Mutating a minibinder against a DUF4382 domain-containing protein

The starting design is an 84-residue minibinder that rests its first helix, its second strand and a loop against a DUF4382 domain-containing protein from Bacteroidota.

Target sequence: MRISNLFGLFVALLLVTGCDDNTEACDEGNKAVITIFNNSLCTPDVSVDGDEIASDMGILSLETVEVDAGNIDVEFDLAFISLCTAFDTSVTVACGDSVYIEFDGL

Starting design: GVSLEDRREAQRKILDEVKKFLAEEAKKSEPNIPLERTFTYTDKNGNTFSQTLSFIKRERKDKNGNIYYYFVSPDGKSEVRLPQ

Predicted starting complex, target first:
Amino acid sequence: MRISNLFGLFVALLLVTGCDDNTEACDEGNKAVITIFNNSLCTPDVSVDGDEIASDMGILSLETVEVDAGNIDVEFDLAFISLCTAFDTSVTVACGDSVYIEFDGL
Amino acid sequence: GVSLEDRREAQRKILDEVKKFLAEEAKKSEPNIPLERTFTYTDKNGNTFSQTLSFIKRERKDKNGNIYYYFVSPDGKSEVRLPQ
């Protein structure tokens, strides 16, 4: 009982200095993961921040890429498709994020 | 002509049939079989959509040594991920 009052004073002093979140873990990595799933009948070329990560990406296939945290551009390019539409998107990711992007070709 | 909405419906229906077909083929113990199949969908307006797709069935062992089957694209570069 009385120990809790004494610990209360010490905890208040320590809390001034000791309540950090996990931002320091991101300083060494600054990485996020983007997972892309082709849920379509199309086979796009896929680029992440202008870097082609897949050519003619197969239907129902999955690609995983590690990126620096920030605003990430993902592009799905098609040469010629009767059932499919090219698609571009942007996502903002923080370090340690895992983001899922689904391409449906529509 | 065929509207964008009709094309979207046809793609989803055909893709569902592809997933169903491959899930059933994964249950058969016949590895390394080239599979080619035409999938057809006719909508409520009588429009017919058709697509021929090719896959290669492969076998893999899990960490316990159990055999399971999976599919790749004909060029071998893409592995099909089926819903669980």
């Amino acid at each position: 009982m009385r120990i809790s009052n004494l610990f209360g004073l010490f905890v208040a002093l320590l809390l001034v200095t000791g309540c950090d979140d996990n931002t320091e873990a991101c300083d060494e990595g600054n990485k996020a993961v983007i997972t892309i799933f082709n849920n379509s009948l199309c086979t796009p070329d896929v680029s992440v921040d202008g870097d082609e990560i897949a050519s003619d990406m197969g239907i129902l296939s999955l690609e995983t890429v590690e990126v620096d945290a920030g605003n990430i551009d993902v592009e799905f390019d098609l040469a010629f498709i009767s059932l499919c539409t090219a698609f571009d998107t942007s996502v903002t990711v923080a370090c340690g994020d895992s983001v899922y992007i689904e391409f449906d070709g529509l | 002509g065929v509207s964008l909405e009709d094309r979207r419906e046809a793609q989803r229906k055909i893709l569902d049939e592809v997933k169903k077909f491959l899930a059933e083929e994964a249950k058969k113990s016949e590895p390394n079989i080239p599979l080619e199949r035409t999938f057809t969908y006719t909508d409520k307006n009588g429009n017919t959509f058709s697509q021929t797709l090719s896959f290669i069935k492969r076998e893999r062992k899990d960490k316990n040594g159990n055999i399971y089957y999976y599919f790749v694209s004909p060029d071998g570069k893409s592995e099909v991920r089926l819903p669980q």

In the binder's helix, Gln11, Ile14 and Leu15 gather around target Leu41. The strand reaches target Leu41 and Ile59, while the loop runs alongside target Gly58, Leu60 and Leu62. All structures and binding changes described here are computed, with nothing measured in the lab. Every mutation is in the binder and is made on the current lead, meaning the best design so far.

Mutant 1. Is binding to the target worse or better with K19I and E79Y?

Prediction: Far worse. Binder Lys19 hydrogen-bonds to target Asn39 and lies against target Leu60, while binder Glu79 only grazes the target. Isoleucine cannot supply that bond, which may matter, but the mutant cannot be placed reliably on the target, so its contacts are unknown. The starting design remains the current lead.

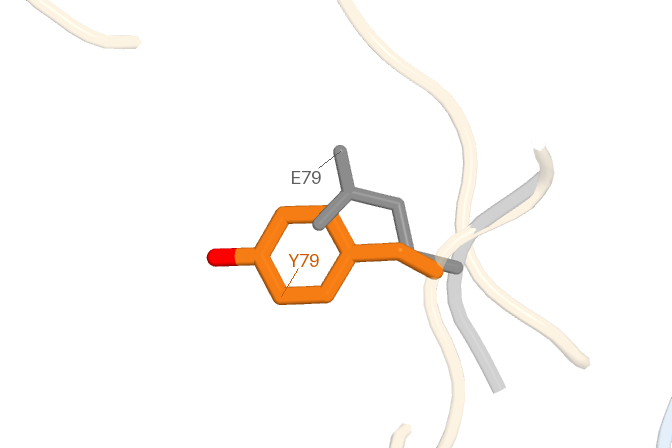
E79Y with the mutant laid onto the starting pose, old side chain gray and new one orange; target residues, blue in close-ups, are too distant to appear here. Here and below, any dashes link polar atoms that lie close in one sampled model; the text counts only contacts that most of the models share.

Mutant 2. Is binding lost with A23K and R81Y?

Prediction: No, it's gained. Binder Tyr81 keeps arginine's backbone hydrogen bond with target Leu60 and its contact with Leu62, and adds target Phe37. An aromatic ring plausibly suits this hydrophobic patch. Binder position 23 makes no lasting contact either way, though its contribution cannot be separated out. The gain comes even as binder Gln11 loses its bond to target Leu41, and binder Leu53 and Phe55 leave target Ile59. Both mutations carry forward.

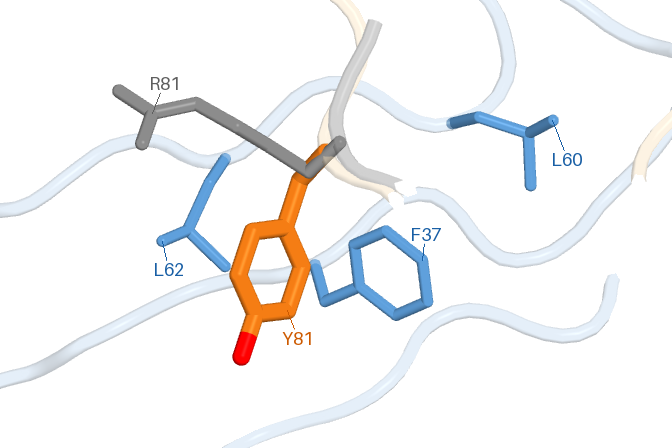
R81Y with target Phe37, Leu60 and Leu62.

Mutant 3. Do R8K and R12I make the binder stick better to the target?

Prediction: Yes, they improve binding. Binder Lys8 touches target Leu106 as arginine does, and Ile12 joins it there, where Arg12 has no stable partner. Binder Leu53 also regains target Ile59. Covering a leucine with a nonpolar side chain is a likely benefit, although neither mutation is tested alone. Both join the current lead.

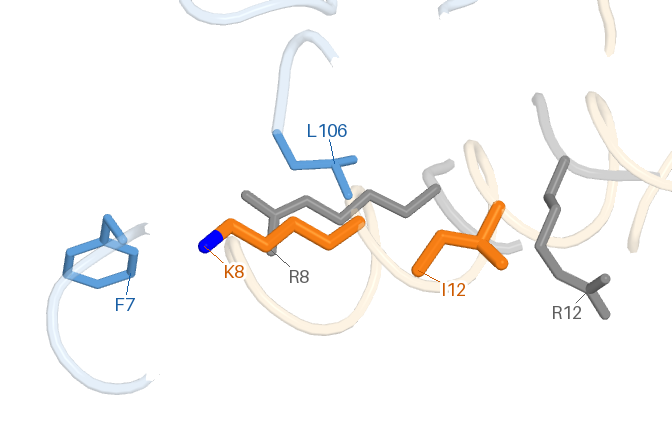
R8K and R12I with target Phe7 and Leu106.

Mutant 4. Is binding worse or better with L15A and Q51K?

Prediction: Much worse. Binder Leu15 spans target Asn39, Ser40, Leu41 and Leu60, whereas the small alanine reaches only Leu41. Binder Gln51 rests on target Leu41 and hydrogen-bonds to its backbone, but lysine hardly meets it. Either loss could loosen the middle of the interface, and neither mutation is kept.

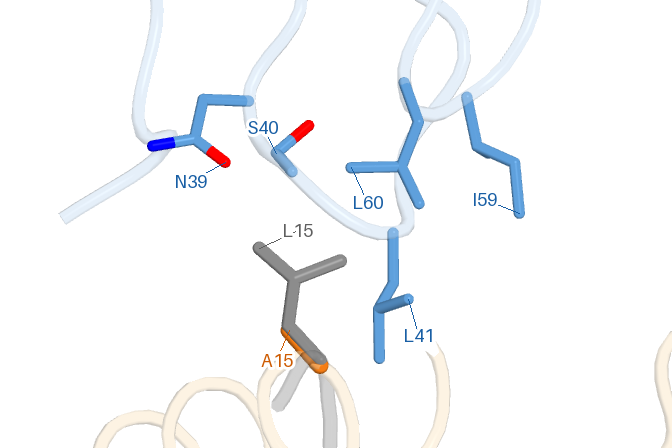
L15A with target Asn39, Ser40, Leu41, Ile59 and Leu60.

Mutant 5. Is binding lost with Q11M and S78F?

Prediction: No, it's preserved. Binder Met11 keeps target Leu41 and Leu106 and exchanges Leu83 for Cys84. Binder Phe78 gives up serine's hydrogen bond to the target Gly58 backbone and spreads over a broader surface, including Asp56, Met57, Ser61 and Glu63. That surface is largely polar, so it may offer a phenyl ring little reward. The current lead stays.

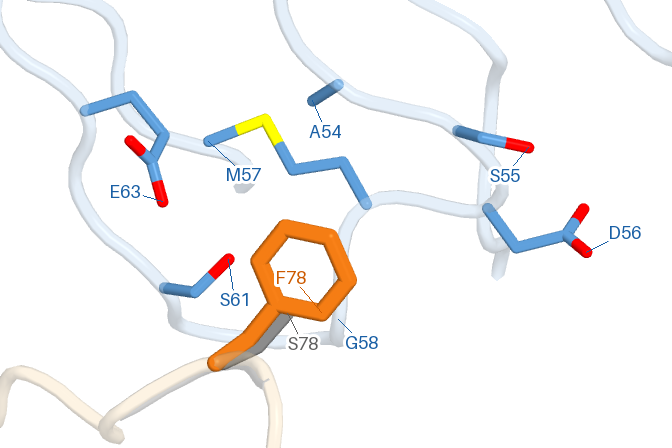
S78F with target Ala54 through Gly58, Ser61 and Glu63.

Mutant 6. Would E5D and Q11H help the binder hold the target?

Prediction: No, binding stays roughly where it was. Binder position 5 has no settled contact with either acidic side chain. Binder His11 retains target Leu41 and Leu106, trades Leu83 for Ser40 and hydrogen-bonds to the Leu41 backbone. Histidine seems a comparable polar substitute for glutamine, and the pair is not adopted.

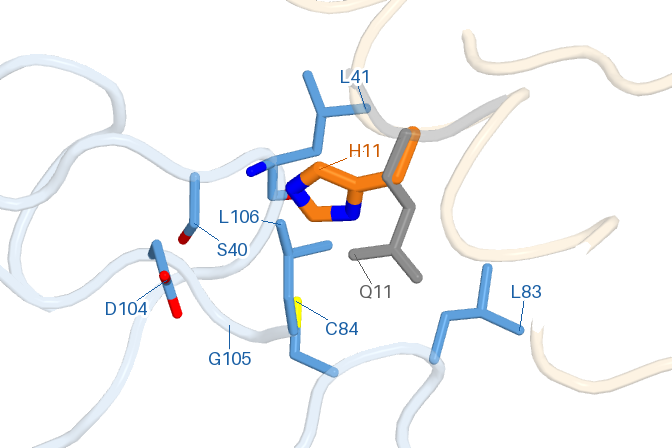
Q11H among target residues including Ser40, Leu41, Leu83 and Leu106.

Mutant 7. Is binding to the target worse or better with R7E and P83V?

Prediction: Neither; it is essentially unchanged. Binder Arg7 and Pro83 do not consistently touch the target in the current lead, nor do their replacements. That probably explains why even a charge reversal is tolerated. The current lead stands.

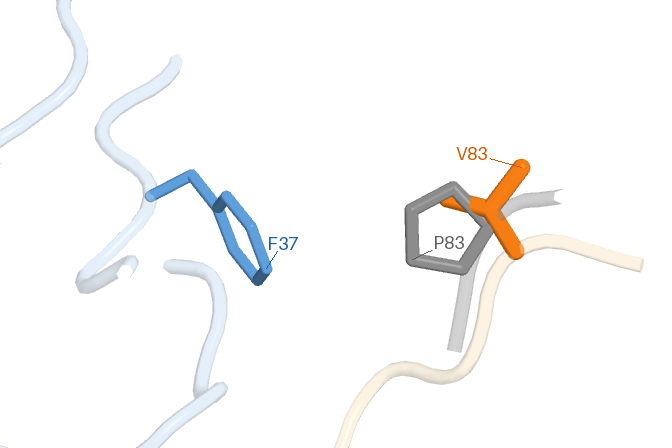
P83V with target Phe37.

Mutant 8. Is binding lost with K8Y and P83Y?

Prediction: Yes, binding declines. Binder Tyr8 keeps lysine's contact with target Leu106 and adds a hydrogen bond to target Thr85, while binder Tyr83 newly reaches target Phe37. These added contacts do not explain the decline. Both mutations are dropped.

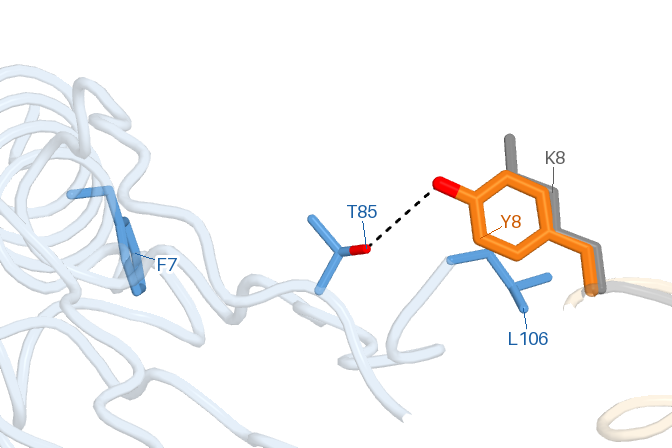
K8Y with target Phe7, Thr85 and Leu106.

Mutant 9. Do Q11V and I12Y make the binder stick better?

Prediction: No, binding is about the same. The shorter binder Val11 holds target Leu41 but lets go of Leu83 and Leu106, while binder Tyr12 covers Leu106 as isoleucine does. Elsewhere, binder Val18 replaces Val80 against target Leu60, and binder Lys19 loses its bond to target Asn39, which suggests that bond is not essential. Neither mutation is retained.

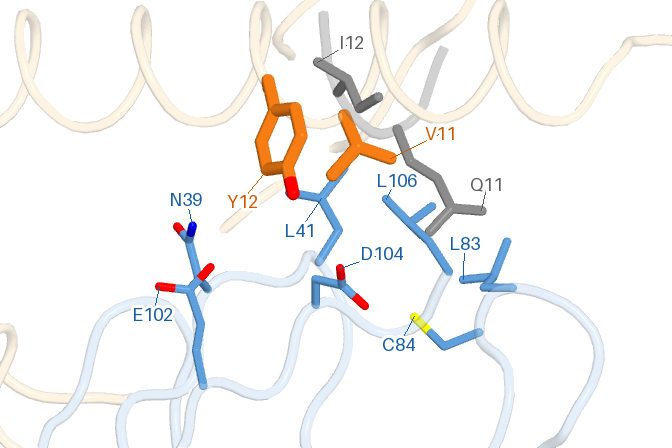
Q11V and I12Y among target residues including Asn39, Leu41, Leu83 and Leu106.

Mutant 10. Is binding worse or better with E79Y and Y81F?

Prediction: Worse. Binder Phe81 preserves tyrosine's contacts with target Phe37 and Leu62 and the backbone bond to Leu60. Binder Tyr79, like glutamate, only skims the target. The contacts leave the result unexplained, and the cost could lie in the lost charge, the lost hydroxyl at 81, or both. The current lead is unchanged.

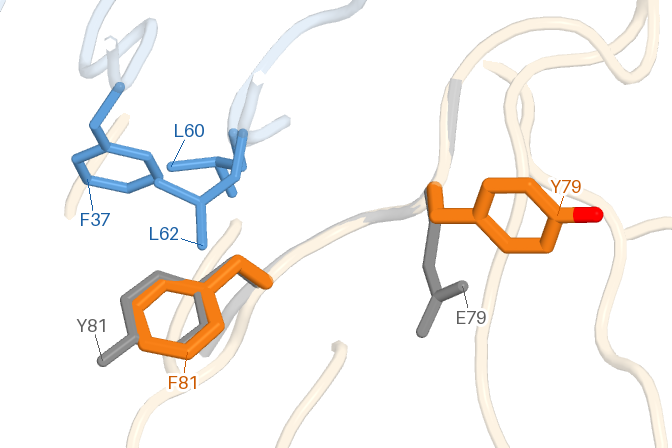
Y81F and E79Y with target Phe37, Leu60 and Leu62.

Mutant 11. Is binding lost with K8W and L15Y?

Prediction: Yes, it declines sharply. In the current lead, binder Lys8 lies on target Leu106 and binder Leu15 nestles between target Leu60 and the Asn39 to Leu41 loop. Tyrosine may be too bulky for that space, but no dependable arrangement of the complex emerges, and tryptophan may share the blame. Both are discarded.

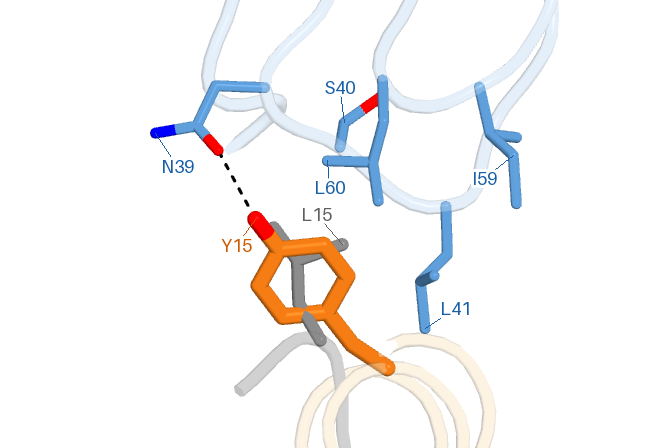
L15Y with target Asn39, Ser40, Leu41, Ile59 and Leu60.

Mutant 12. Do I12L and L53F strengthen the binder's hold?

Prediction: No, it stays much as it was. Binder Leu12 takes over isoleucine's contact with target Leu106. Binder Phe53 keeps target Ile59 and extends to Leu41, while binder Gln51 stops resting against Leu41. Binder Phe55 also meets target Ile59, and binder Arg7 bonds to the target Leu83 backbone. The packing appears to rearrange without net benefit, so the current lead stays.

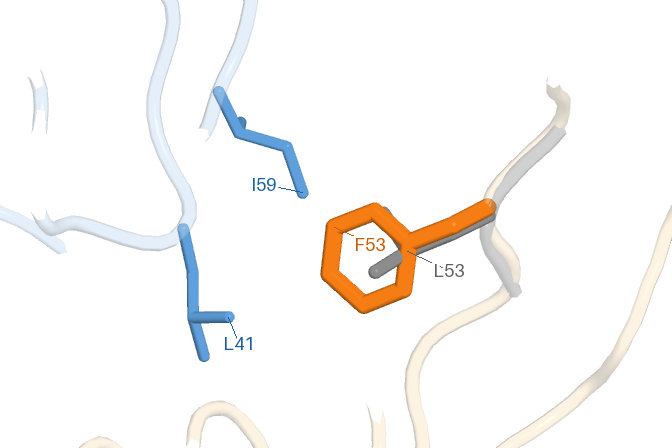
L53F with target Leu41 and Ile59.

Mutant 13. Is binding to the target worse or better with L4Q and E5P?

Prediction: Neither; about the same. These binder positions have no persistent target contact before or after, and proline is often tolerated near the start of a helix. Binder Arg7 picks up target Leu83, and binder Pro83 target Phe37, to no evident advantage. The mutations are left behind.

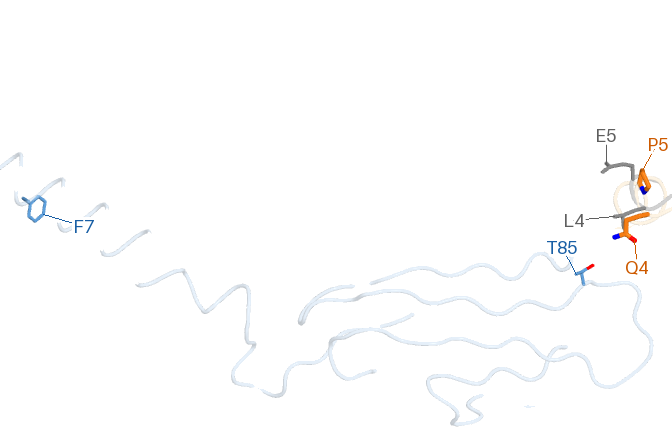
L4Q and E5P with target Phe7 and Thr85.

Mutant 14. Is binding lost with S78L and E79F?

Prediction: Yes, by a large margin. Binder Leu78 loses serine's bond to target Gly58 and merely brushes Ser61, while binder Phe79 settles on target Ile59, unlike glutamate. The whole binder shifts, and its Gln51 loses both its bond and its packing with target Leu41, though its Gln11 gains a bond to the target Asp104 backbone. The more hydrophobic loop may draw the binder into a poorer position. Neither mutation is kept.

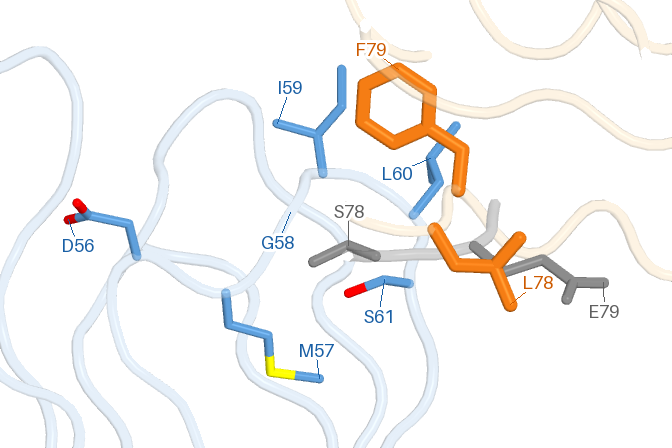
E79F and S78L with target Asp56 through Ser61.

Mutant 15. Do L4M and E79L make the binder stick better to the target?

Prediction: No, they make binding worse. Binder position 4 still has no regular partner. Binder Leu79 gains a backbone hydrogen bond with target Leu62, but neighboring binder Ser78 loses its bond to target Gly58. Replacing the glutamate may disturb how the loop lies. The current lead remains.

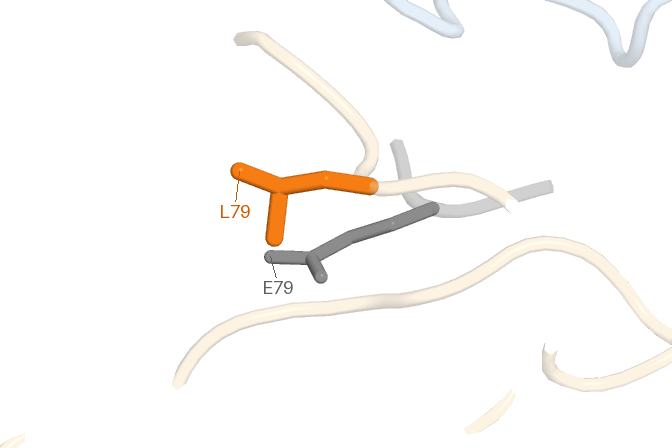
E79L, with no target residue near enough to be drawn.

Mutant 16. Is binding worse or better with I14V and F55H?

Prediction: Neither; roughly unchanged. Binder Val14 still meets target Leu41, and binder His55 just grazes target Ile59, where Phe55 has no firm contact. Binder Gln11 loses its packing on target Leu41, binder Gln51 its bond there, and binder Leu53 its contact with target Ile59. The contacts do not reveal why these losses cost so little. The pair is not carried forward.

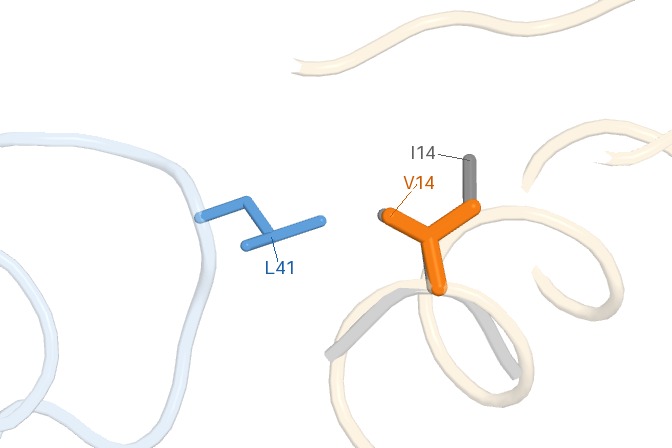
I14V with target Leu41.

The best design overall is mutant 3, which carries R8K, R12I, A23K and R81Y. It is predicted to bind far better than the starting design, and its interface is modelled with confidence.

Final design: GVSLEDRKEAQIKILDEVKKFLKEEAKKSEPNIPLERTFTYTDKNGNTFSQTLSFIKRERKDKNGNIYYYFVSPDGKSEVYLPQ

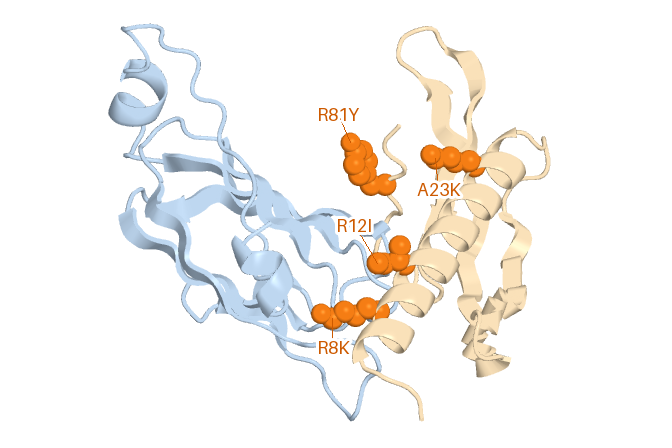
The final complex, with the target pale blue, the binder pale orange and side chains that differ from the start as orange spheres.

What does this target want from a binder? The predictions favor nonpolar cover for its hydrophobic side chains, together with hydrogen bonds to its backbone. At the center, they favor a medium-sized aliphatic residue, binder Leu15, between target Leu41 and Leu60. Binder Ile14 and Gln51 flank target Leu41, binder Lys19 and Val80 flank target Leu60, and binder Leu53 covers target Ile59. At the edges, they favor binder Tyr81 over target Phe37 and Leu62, with its backbone bonded to Leu60, and binder Lys8 plus an uncharged residue at 12 over target Leu106. Isoleucine, leucine and tyrosine all appear to serve at 12, while binder position 11 accepts polar and nonpolar side chains alike.

Because the mutations come in pairs, the cautions are inferences. The predictions favor keeping binder Glu79 despite its faint contact, since every mutant with an aromatic or aliphatic residue there fares worse. They also lean against alanine or tyrosine at binder position 15, aromatic residues at 8, isoleucine at 19 and lysine at 51, and they give no reason to add bulk simply to touch more of the target.